# Substitutions in a minibinder against a Microbacterium ECF sigma factor

The target was RNA polymerase sigma-70 factor (ECF subfamily) from Microbacterium.

Target sequence: MSGRSEARSTQREAIFKEIYDTLWAPVQRHVECVVEDDSEVTEIVSDVFLLAWRKLDAAKPLGLIWLIRAADNKLKDRERSRRARARAMETVHAVYAAPGDDDMLDTLAVRHAVVKALTQRERRIVMLAYWDQLSAGEIAELLRCSQASVWTTLSRARKKLERELGLGESEGAAEARQAVEAARPAPRTTG

Starting binder sequence: MSKKERLERLKELIAKKKVQSDEYDKQHDEYKAEHEKLKAEADSSPEAQKEYRRHAREFQRFAFDYLDFIDSYDELKELYEEVEAEDDDDD

Modelled complex:
């Protein structure tokens, strides 16, 4: 245990404690101007300070302006996602309210169950392969893991989705199966 | 890849998501406008009712795809934050 490394760590902790003790309230008040739900306010402010801790450099301490900009970035991202989700869910609900033999309630429940069956890592790798069209090699480089680990994760995700599709055979189940097949790694385009 | 190279790659992917998000918004507006037109005409004939229901199904399929896209976009942003929070490559 070197005294130099310990002294630097203690200085960093002392600086962060002062930032936290001094600046939490102003950041919270800023977020409260936009967000009404207290638990969501706390989540956003906590995320800002977690980022601040990880970015903190004793030579270049962070101030209120930096924290407010970080909060604003999180608020912009959350608001955009919320508006898009709200519009999409309004569409789903409108068809749900229409009379007829529509299976959309069952389809929504199946899609939610399928997504929830996957771990965060499985969802991430499937989404990188399917939506971002990355090869297993590219995913492995990005996540700093082995290509074999990516293949194993995709295989496990496929099995989980096949199990859930067997429970809820429908048009949505066929689409989910096709999404997993499309998530298979593409050949590398470099090299 | 270095932390810097991974962040640069993620920024490229996020920039593509932003473009795709704008395209989804535009497509949603187009679907919604057609939906309202077909809904207004739906009671005029059995053929109009059929066209309204056909398009409503397509609009709903689009909405589910959009929800899945939003999930992929949010996951990519979360990954960016995780990589940004990692220790620098130099000790």
């Amino acid at each position: 245990m070197s005294g130099r490394s310990e002294a630097r760590s203690t200085q960093r902790e002392a600086i962060f404690k002062e930032i936290y003790d001094t600046l939490w309230a102003p950041v919270q008040r800023h977020v409260e101007c936009v967000v009404e739900d207290d638990s969501e306010v706390t989540e956003i402010v906590s995320d800002v300070f977690l980022l601040a801790w990880r970015k903190l450099d004793a030579a270049k301490p962070l101030g209120l302006i930096w924290l407010i900009r970080a909060a604003d970035n999180k608020l912009k991202d959350r608001e955009r996602s919320r508006r898009a989700r709200a519009r999409a869910m309004e569409t789903v609900h409108a068809v749900y309210a229409a009379p007829g033999d529509d299976d959309m309630l069952d389809t929504l429940a199946v899609r939610h169950a399928v997504v929830k069956a996957l771990t965060q890592r499985e969802r991430r790798i499937v989404m990188l392969a399917y939506w971002d069209q990355l090869s297993a090699g590219e995913i492995a480089e990005l996540l700093r893991c082995s290509q074999a680990s990516v293949w194993t994760t995709l295989s496990r995700a496929r099995k989980k989705l096949e199990r859930e599709l067997g429970l809820g055979e429908s048009e949505g189940a066929a689409e989910a199966r096709q999404a997993v097949e499309a998530a298979r790694p593409a050949p590398r385009t470099t090299g | 890849m270095s932390k810097k190279e991974r962040l640069e790659r993620l920024k490229e992917l996020i920039a593509k998501k932003k473009v795709q998000s704008d395209e989804y918004d535009k497509q949603h507006d187009e679907y919604k406008a057609e939906h309202e037109k077909l809904k207004a005409e739906a009671d005029s004939s059995p053929e109009a009712q059929k066209e309204y229901r056909r398009h409503a199904r397509e609009f709903q399929r689009f909405a589910f795809d959009y929800l899945d896209f939003i999930d992929s976009y949010d996951e990519l942003k979360e990954l960016y934050e995780e990589v940004e929070a990692e220790d620098d490559d130099d000790d």

Every structure and effect reported here is a computed prediction, not a measurement.

## D29→S/D74→Q/L79→P

This mutant was predicted to be neutral and was not kept. On binder helix 1, S29 replaced a salt bridge to target R87 with a hydrogen bond. On helix 2, Q74 gave up the aspartate's bonds to target S81 and R85, and P79 lay against target R124 but no longer L143. These losses appeared tolerable, although new contacts, including a salt bridge from binder R61 to target D102, may have offset them.

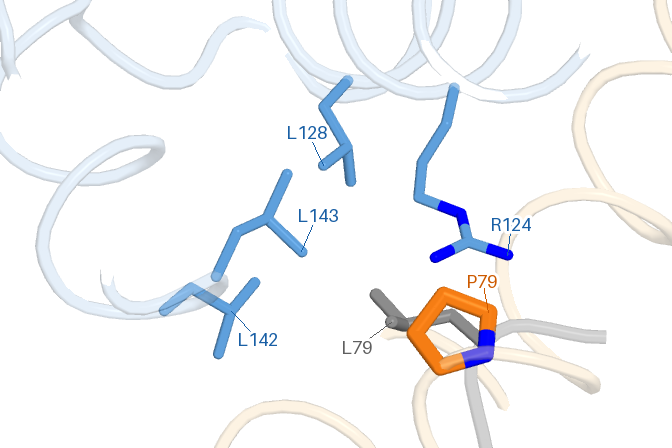
L79→P near target R124 and L143, with the old side chain gray, the new one orange and target residues blue. In every panel, a dashed line is a polar contact in that particular model; the text goes by what most predictions agree on, which may be fewer bonds.

## R53→L/E84→A/A85→V

The modelled interface was essentially unchanged, and the parent sequence was retained. On helix 2, R53 had only grazed the target, whereas L53 rested on target loop residue A98. A84 formed a backbone hydrogen bond to target R54, and the larger V85 reached target L50 as well as R54. Extra contact at these peripheral sites brought no net benefit.

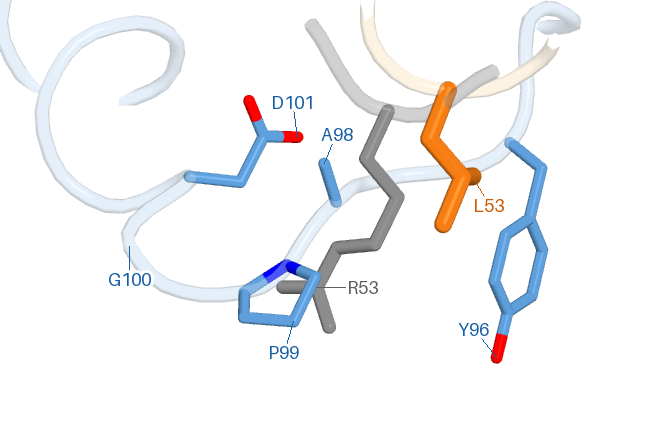
R53→L beside target A98, G100 and D101.

## K17→I/F64→T/E81→D

The calculation strongly disfavored this mutant, which was discarded. F64, on helix 2, had covered a largely hydrophobic target patch of V92, M104, T107, L108 and R111; the small, polar threonine reached only L108. I17 could not maintain the lysine's salt bridge to target D132, and the shorter D81 lost its bridge to target K74. Any of these losses could have contributed.

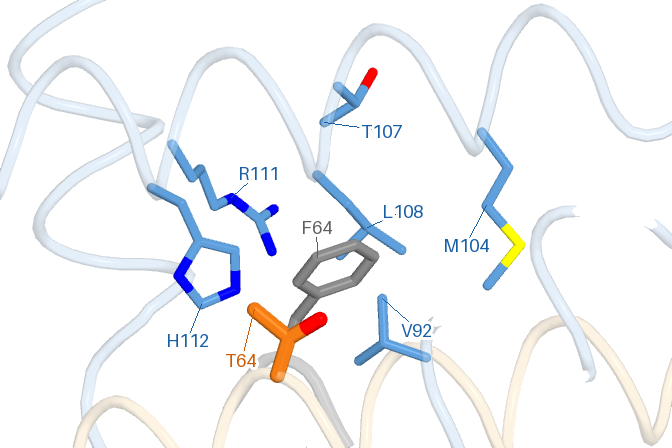
F64→T facing target V92, M104, T107, L108 and R111.

## S2→A/F59→V/D74→E

No appreciable effect was predicted, so the parent sequence stood. Position 2 remained at the fringe of target R144, and V59 contacted target V95 where the phenylalanine had met T91. E74 kept the negative charge but lost the bonds to target S81 and R85. As with Q74, this suggested that those bonds were dispensable.

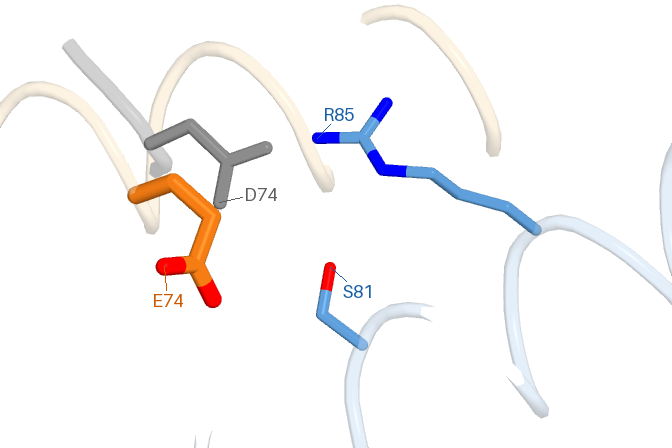
D74→E beside target S81 and R85.

## R9→T/L13→E/S72→M

The modelled interface deteriorated, and the substitutions were dropped. On helix 1, T9 preserved contact with target L142, but E13 placed a carboxylate near target D132, where repulsion was plausible. On helix 2, M72 met the same target residues as the serine, M127 and W131, so its bulk gained no new partner and may have crowded the site.

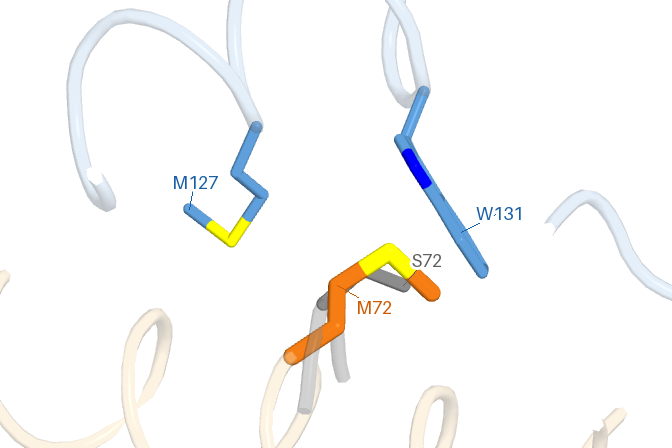
S72→M against target M127 and W131.

## D25→E/D65→A/S72→P

This mutant was predicted to bind much more weakly and was set aside. The longer E25 paired with target R80 instead of R87, while A65 removed only a marginal contact. P72 still touched target M127 and W131, but binder F69 lost its packing against W131. Proline lacks a backbone amide hydrogen and may have distorted helix 2 at this central site, although P79, nearer the helix end, had been tolerated.

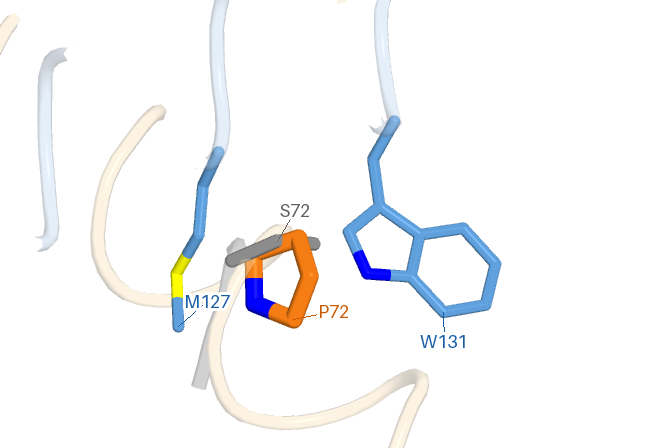
S72→P against target M127 and W131.

## Q60→I/S72→I/K77→N

The predicted effect was negative, leaving the parent sequence in place. I60 kept target V95 but exchanged M104 for L105, and N77 removed a positive charge near target R80. I72 contacted target M127 and W131, as the serine had. The contacts offered no obvious explanation, but every mutant replacing S72 had fared worse, suggesting a preference for a small residue there.

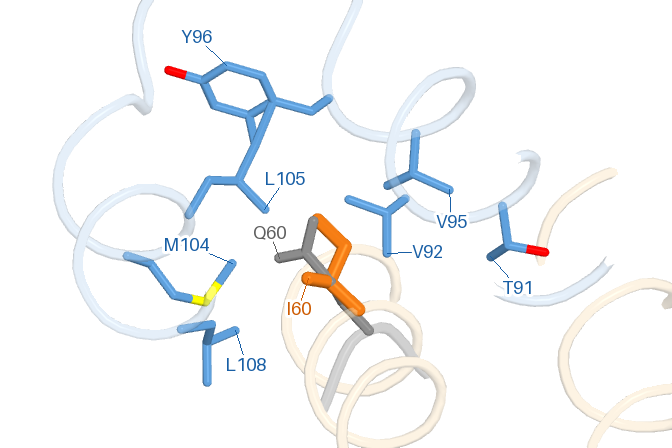
Q60→I near target V95, M104 and L105.

## Q60→L/F64→I/E84→D

These substitutions were predicted to be neutral together and were not adopted. L60 spread across target V92, V95, Y96 and M104, a surface suited to an aliphatic side chain, while I64 retained only target T107. D84 made no stable contact. The gain at position 60 may have balanced the loss at 64, or the aromatic ring may have been unnecessary.

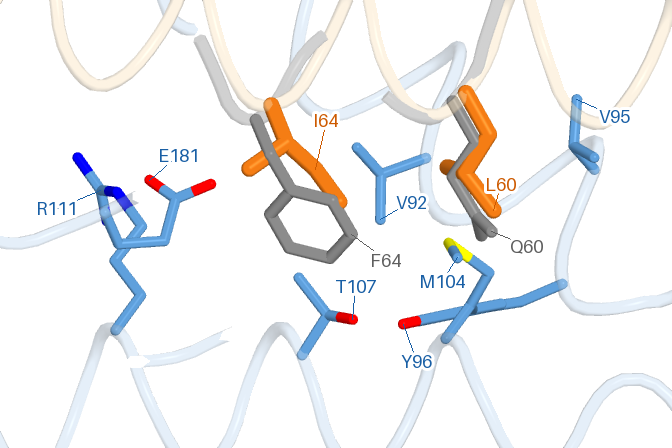
Q60→L/F64→I near target V92, V95, Y96, M104 and T107.

## R6→K/F64→I/A85→D

The calculation neither favored nor disfavored this mutant, and it was not carried forward. K6 stayed against target L142, with its hydrogen bond moving from that residue's backbone to the backbone of E141. D85 lost contact with target R54. I64 only skimmed its patch, this time without L60, so reduced packing at position 64 was unlikely to explain the whole decline of the T64 mutant.

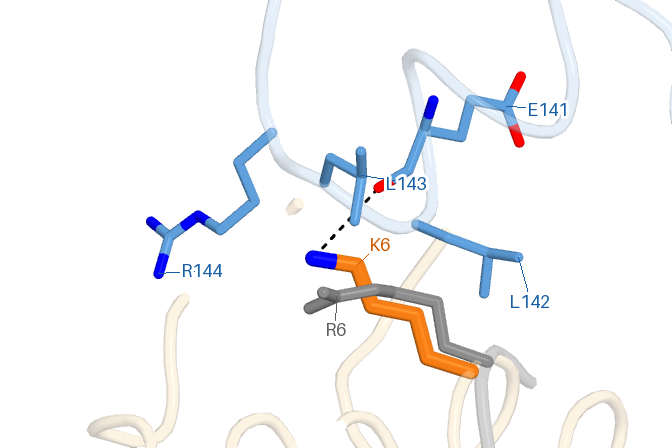
R6→K beside target E141, L142 and R144.

## M1→Q/E81→Q/D89→K

The predicted effect was negligible, and the parent sequence was kept. Q1 reproduced the methionine's packing on target E141 and its backbone hydrogen bond to R144. The uncharged Q81 lost the salt bridge to target K74, and charge reversal at position 89, in the binder's tail, removed the one to target R144. Both ion pairs seemed expendable, perhaps because water competes well for peripheral charges.

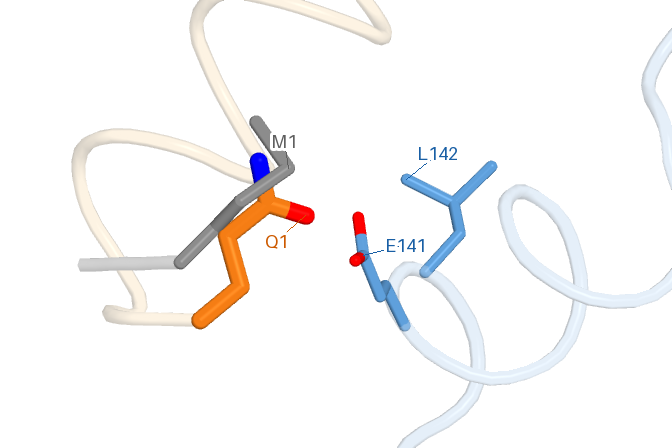
M1→Q near target E141 and L142.

## H35→W/F64→L/Y66→W

The modelled interface improved, and this mutant became the parent sequence. On helix 1, W35 reached target A94, whereas the histidine had lacked a stable partner. On helix 2, W66 extended the tyrosine's contact with target A84 to R87 and A88, and L64 retained target V92, T107 and L108. Alanines leave room on a helix surface for broad indole rings, which may explain the gain, although no substitution was tested alone.

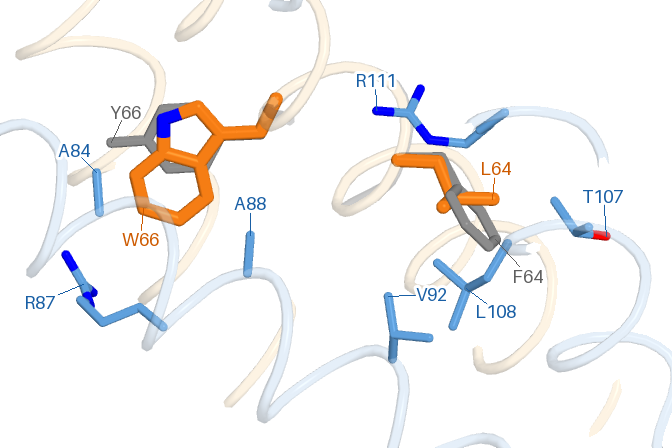
F64→L/Y66→W with target A84, R87, A88, V92, T107 and L108.

## K3→D/I70→L/A85→D

Relative to the new parent sequence, this mutant was predicted to be neutral and was not retained. L70 packed against target A84 and R85 just as the isoleucine had, consistent with either aliphatic residue fitting there. D3 gained a salt bridge to target R144, while D85 again lost target R54. Adding an ion pair at the edge yielded no net gain.

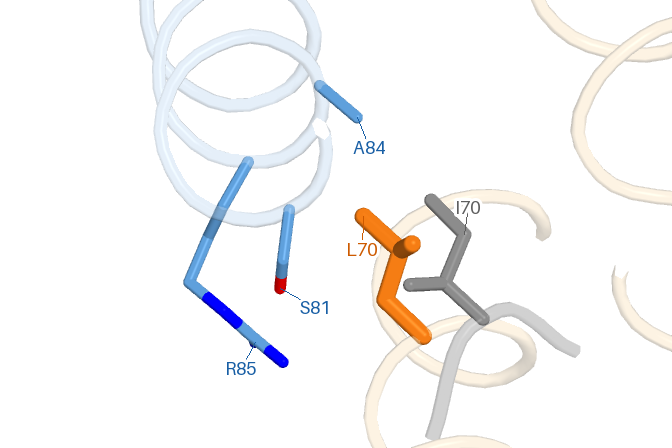
I70→L against target A84 and R85.

## R9→K/A63→K/D87→P

This mutant was predicted to bind more tightly and replaced the parent sequence. On helix 2, A63 had simply rested on target T91. K63 donated hydrogen bonds to T91 and to the backbone of target A88 and E90, while packing against V92. Its amine plausibly satisfied carbonyls exposed where the target helix gives way to a loop. K9 kept target L142, and P87, in the tail, only brushed target R54. K63 was thus the likeliest contributor, though its effect was not isolated.

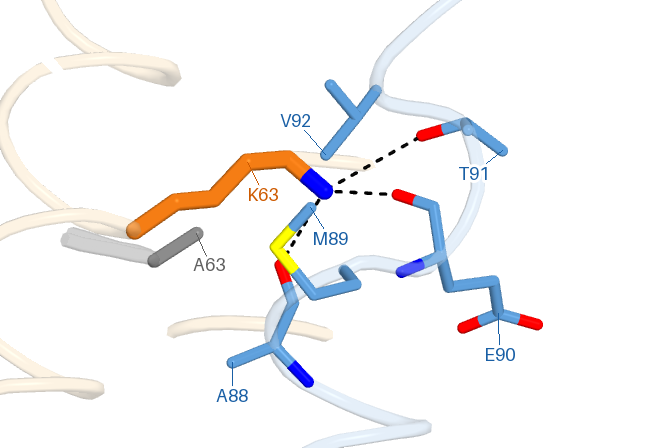
A63→K beside target A88, E90, T91 and V92.

## R61→H/I70→G/L76→T

A strongly deleterious effect was predicted, and the mutant was rejected. Positions 61 and 76 touched the target only lightly before and after substitution. G70, however, lost the packing against target A84 and R85 that both isoleucine and leucine had provided. The binder shifted on the target, and its D25 and H28 lost backbone hydrogen bonds with target R87. Glycine probably left a gap and may also have loosened helix 2.

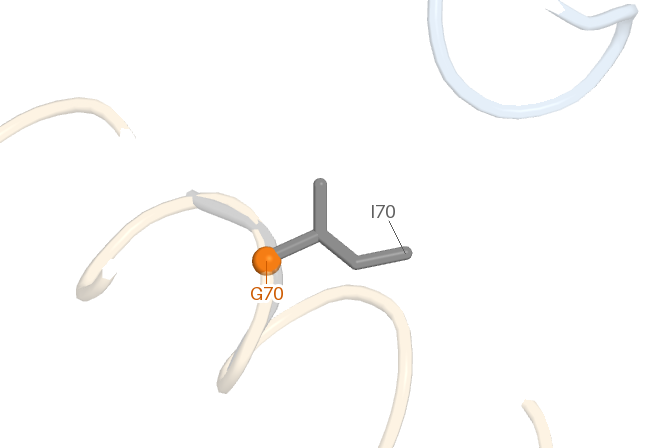
I70→G, with the old binder superposed on the new pose and no target residue near enough to draw.

## K63→F/W66→M/E81→D

The modelled interface deteriorated sharply, so the parent sequence was retained. F63 packed against target V92 and M104 but could not form the lysine's hydrogen bonds. M66 lost the tryptophan's hold on target R87 and A88, and nearby polar links from helix 1 to target R87 and E90 also disappeared. Changes at 63 and 66 seemed the likelier cause, since D81 kept its salt bridge to target K74. However, E81→D had now appeared in two strongly disfavored mutants and could not be excluded.

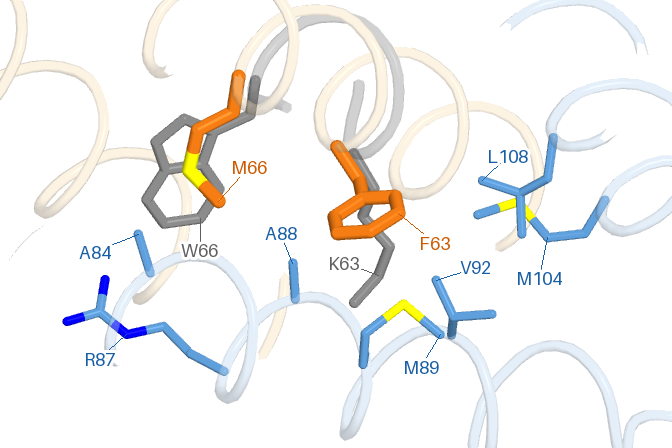
K63→F/W66→M near target R87, A88, V92 and M104.

## Final design and target preferences

The best design carried R9→K/H35→W/A63→K/F64→L/Y66→W/D87→P. Its interface was confidently predicted and was favored over that of the starting binder.

Final sequence: MSKKERLEKLKELIAKKKVQSDEYDKQHDEYKAEWEKLKAEADSSPEAQKEYRRHAREFQRFKLDWLDFIDSYDELKELYEEVEAEPDDDD

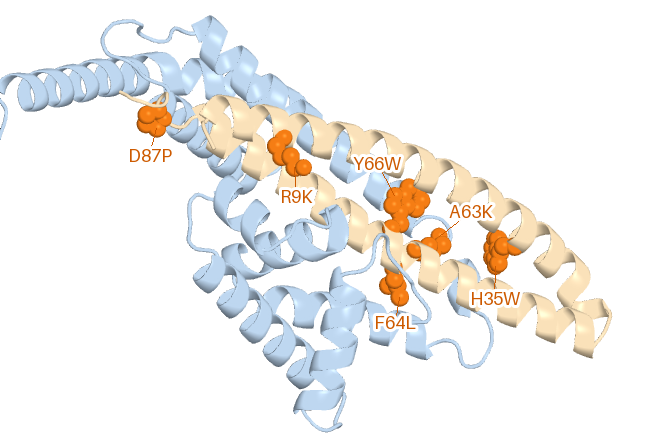
The final complex, with the target pale blue, the binder pale orange and side chains differing from the start as orange spheres.

The predictions favored a binder that closely covered target residues A84 to V95, although individual preferences were inferred from combined substitutions. This meant tryptophan at binder positions 35 and 66 over the alanine-rich surface, an aliphatic residue at 70 against target A84 and R85, and lysine at 63 to donate hydrogen bonds to the target backbone. Position 64 suited a hydrophobic residue, such as leucine, facing target M104 and L108, and position 72 suited the small serine against target M127 and W131.

Binder L67 and the salt bridges from binder D68 and D71 to target R111 and R85 persisted but were never tested by substitution. Charge changes near the binder's termini made little predicted difference.

Disfavored mutants suggested avoiding bulk or proline at 72, glycine at 70, threonine at 64, and loss of the donor at 63 or the aromatic ring at 66. More tentatively, the predictions favored keeping D25 and E81, and having lysine at 17 and no acid at 13 near target D132.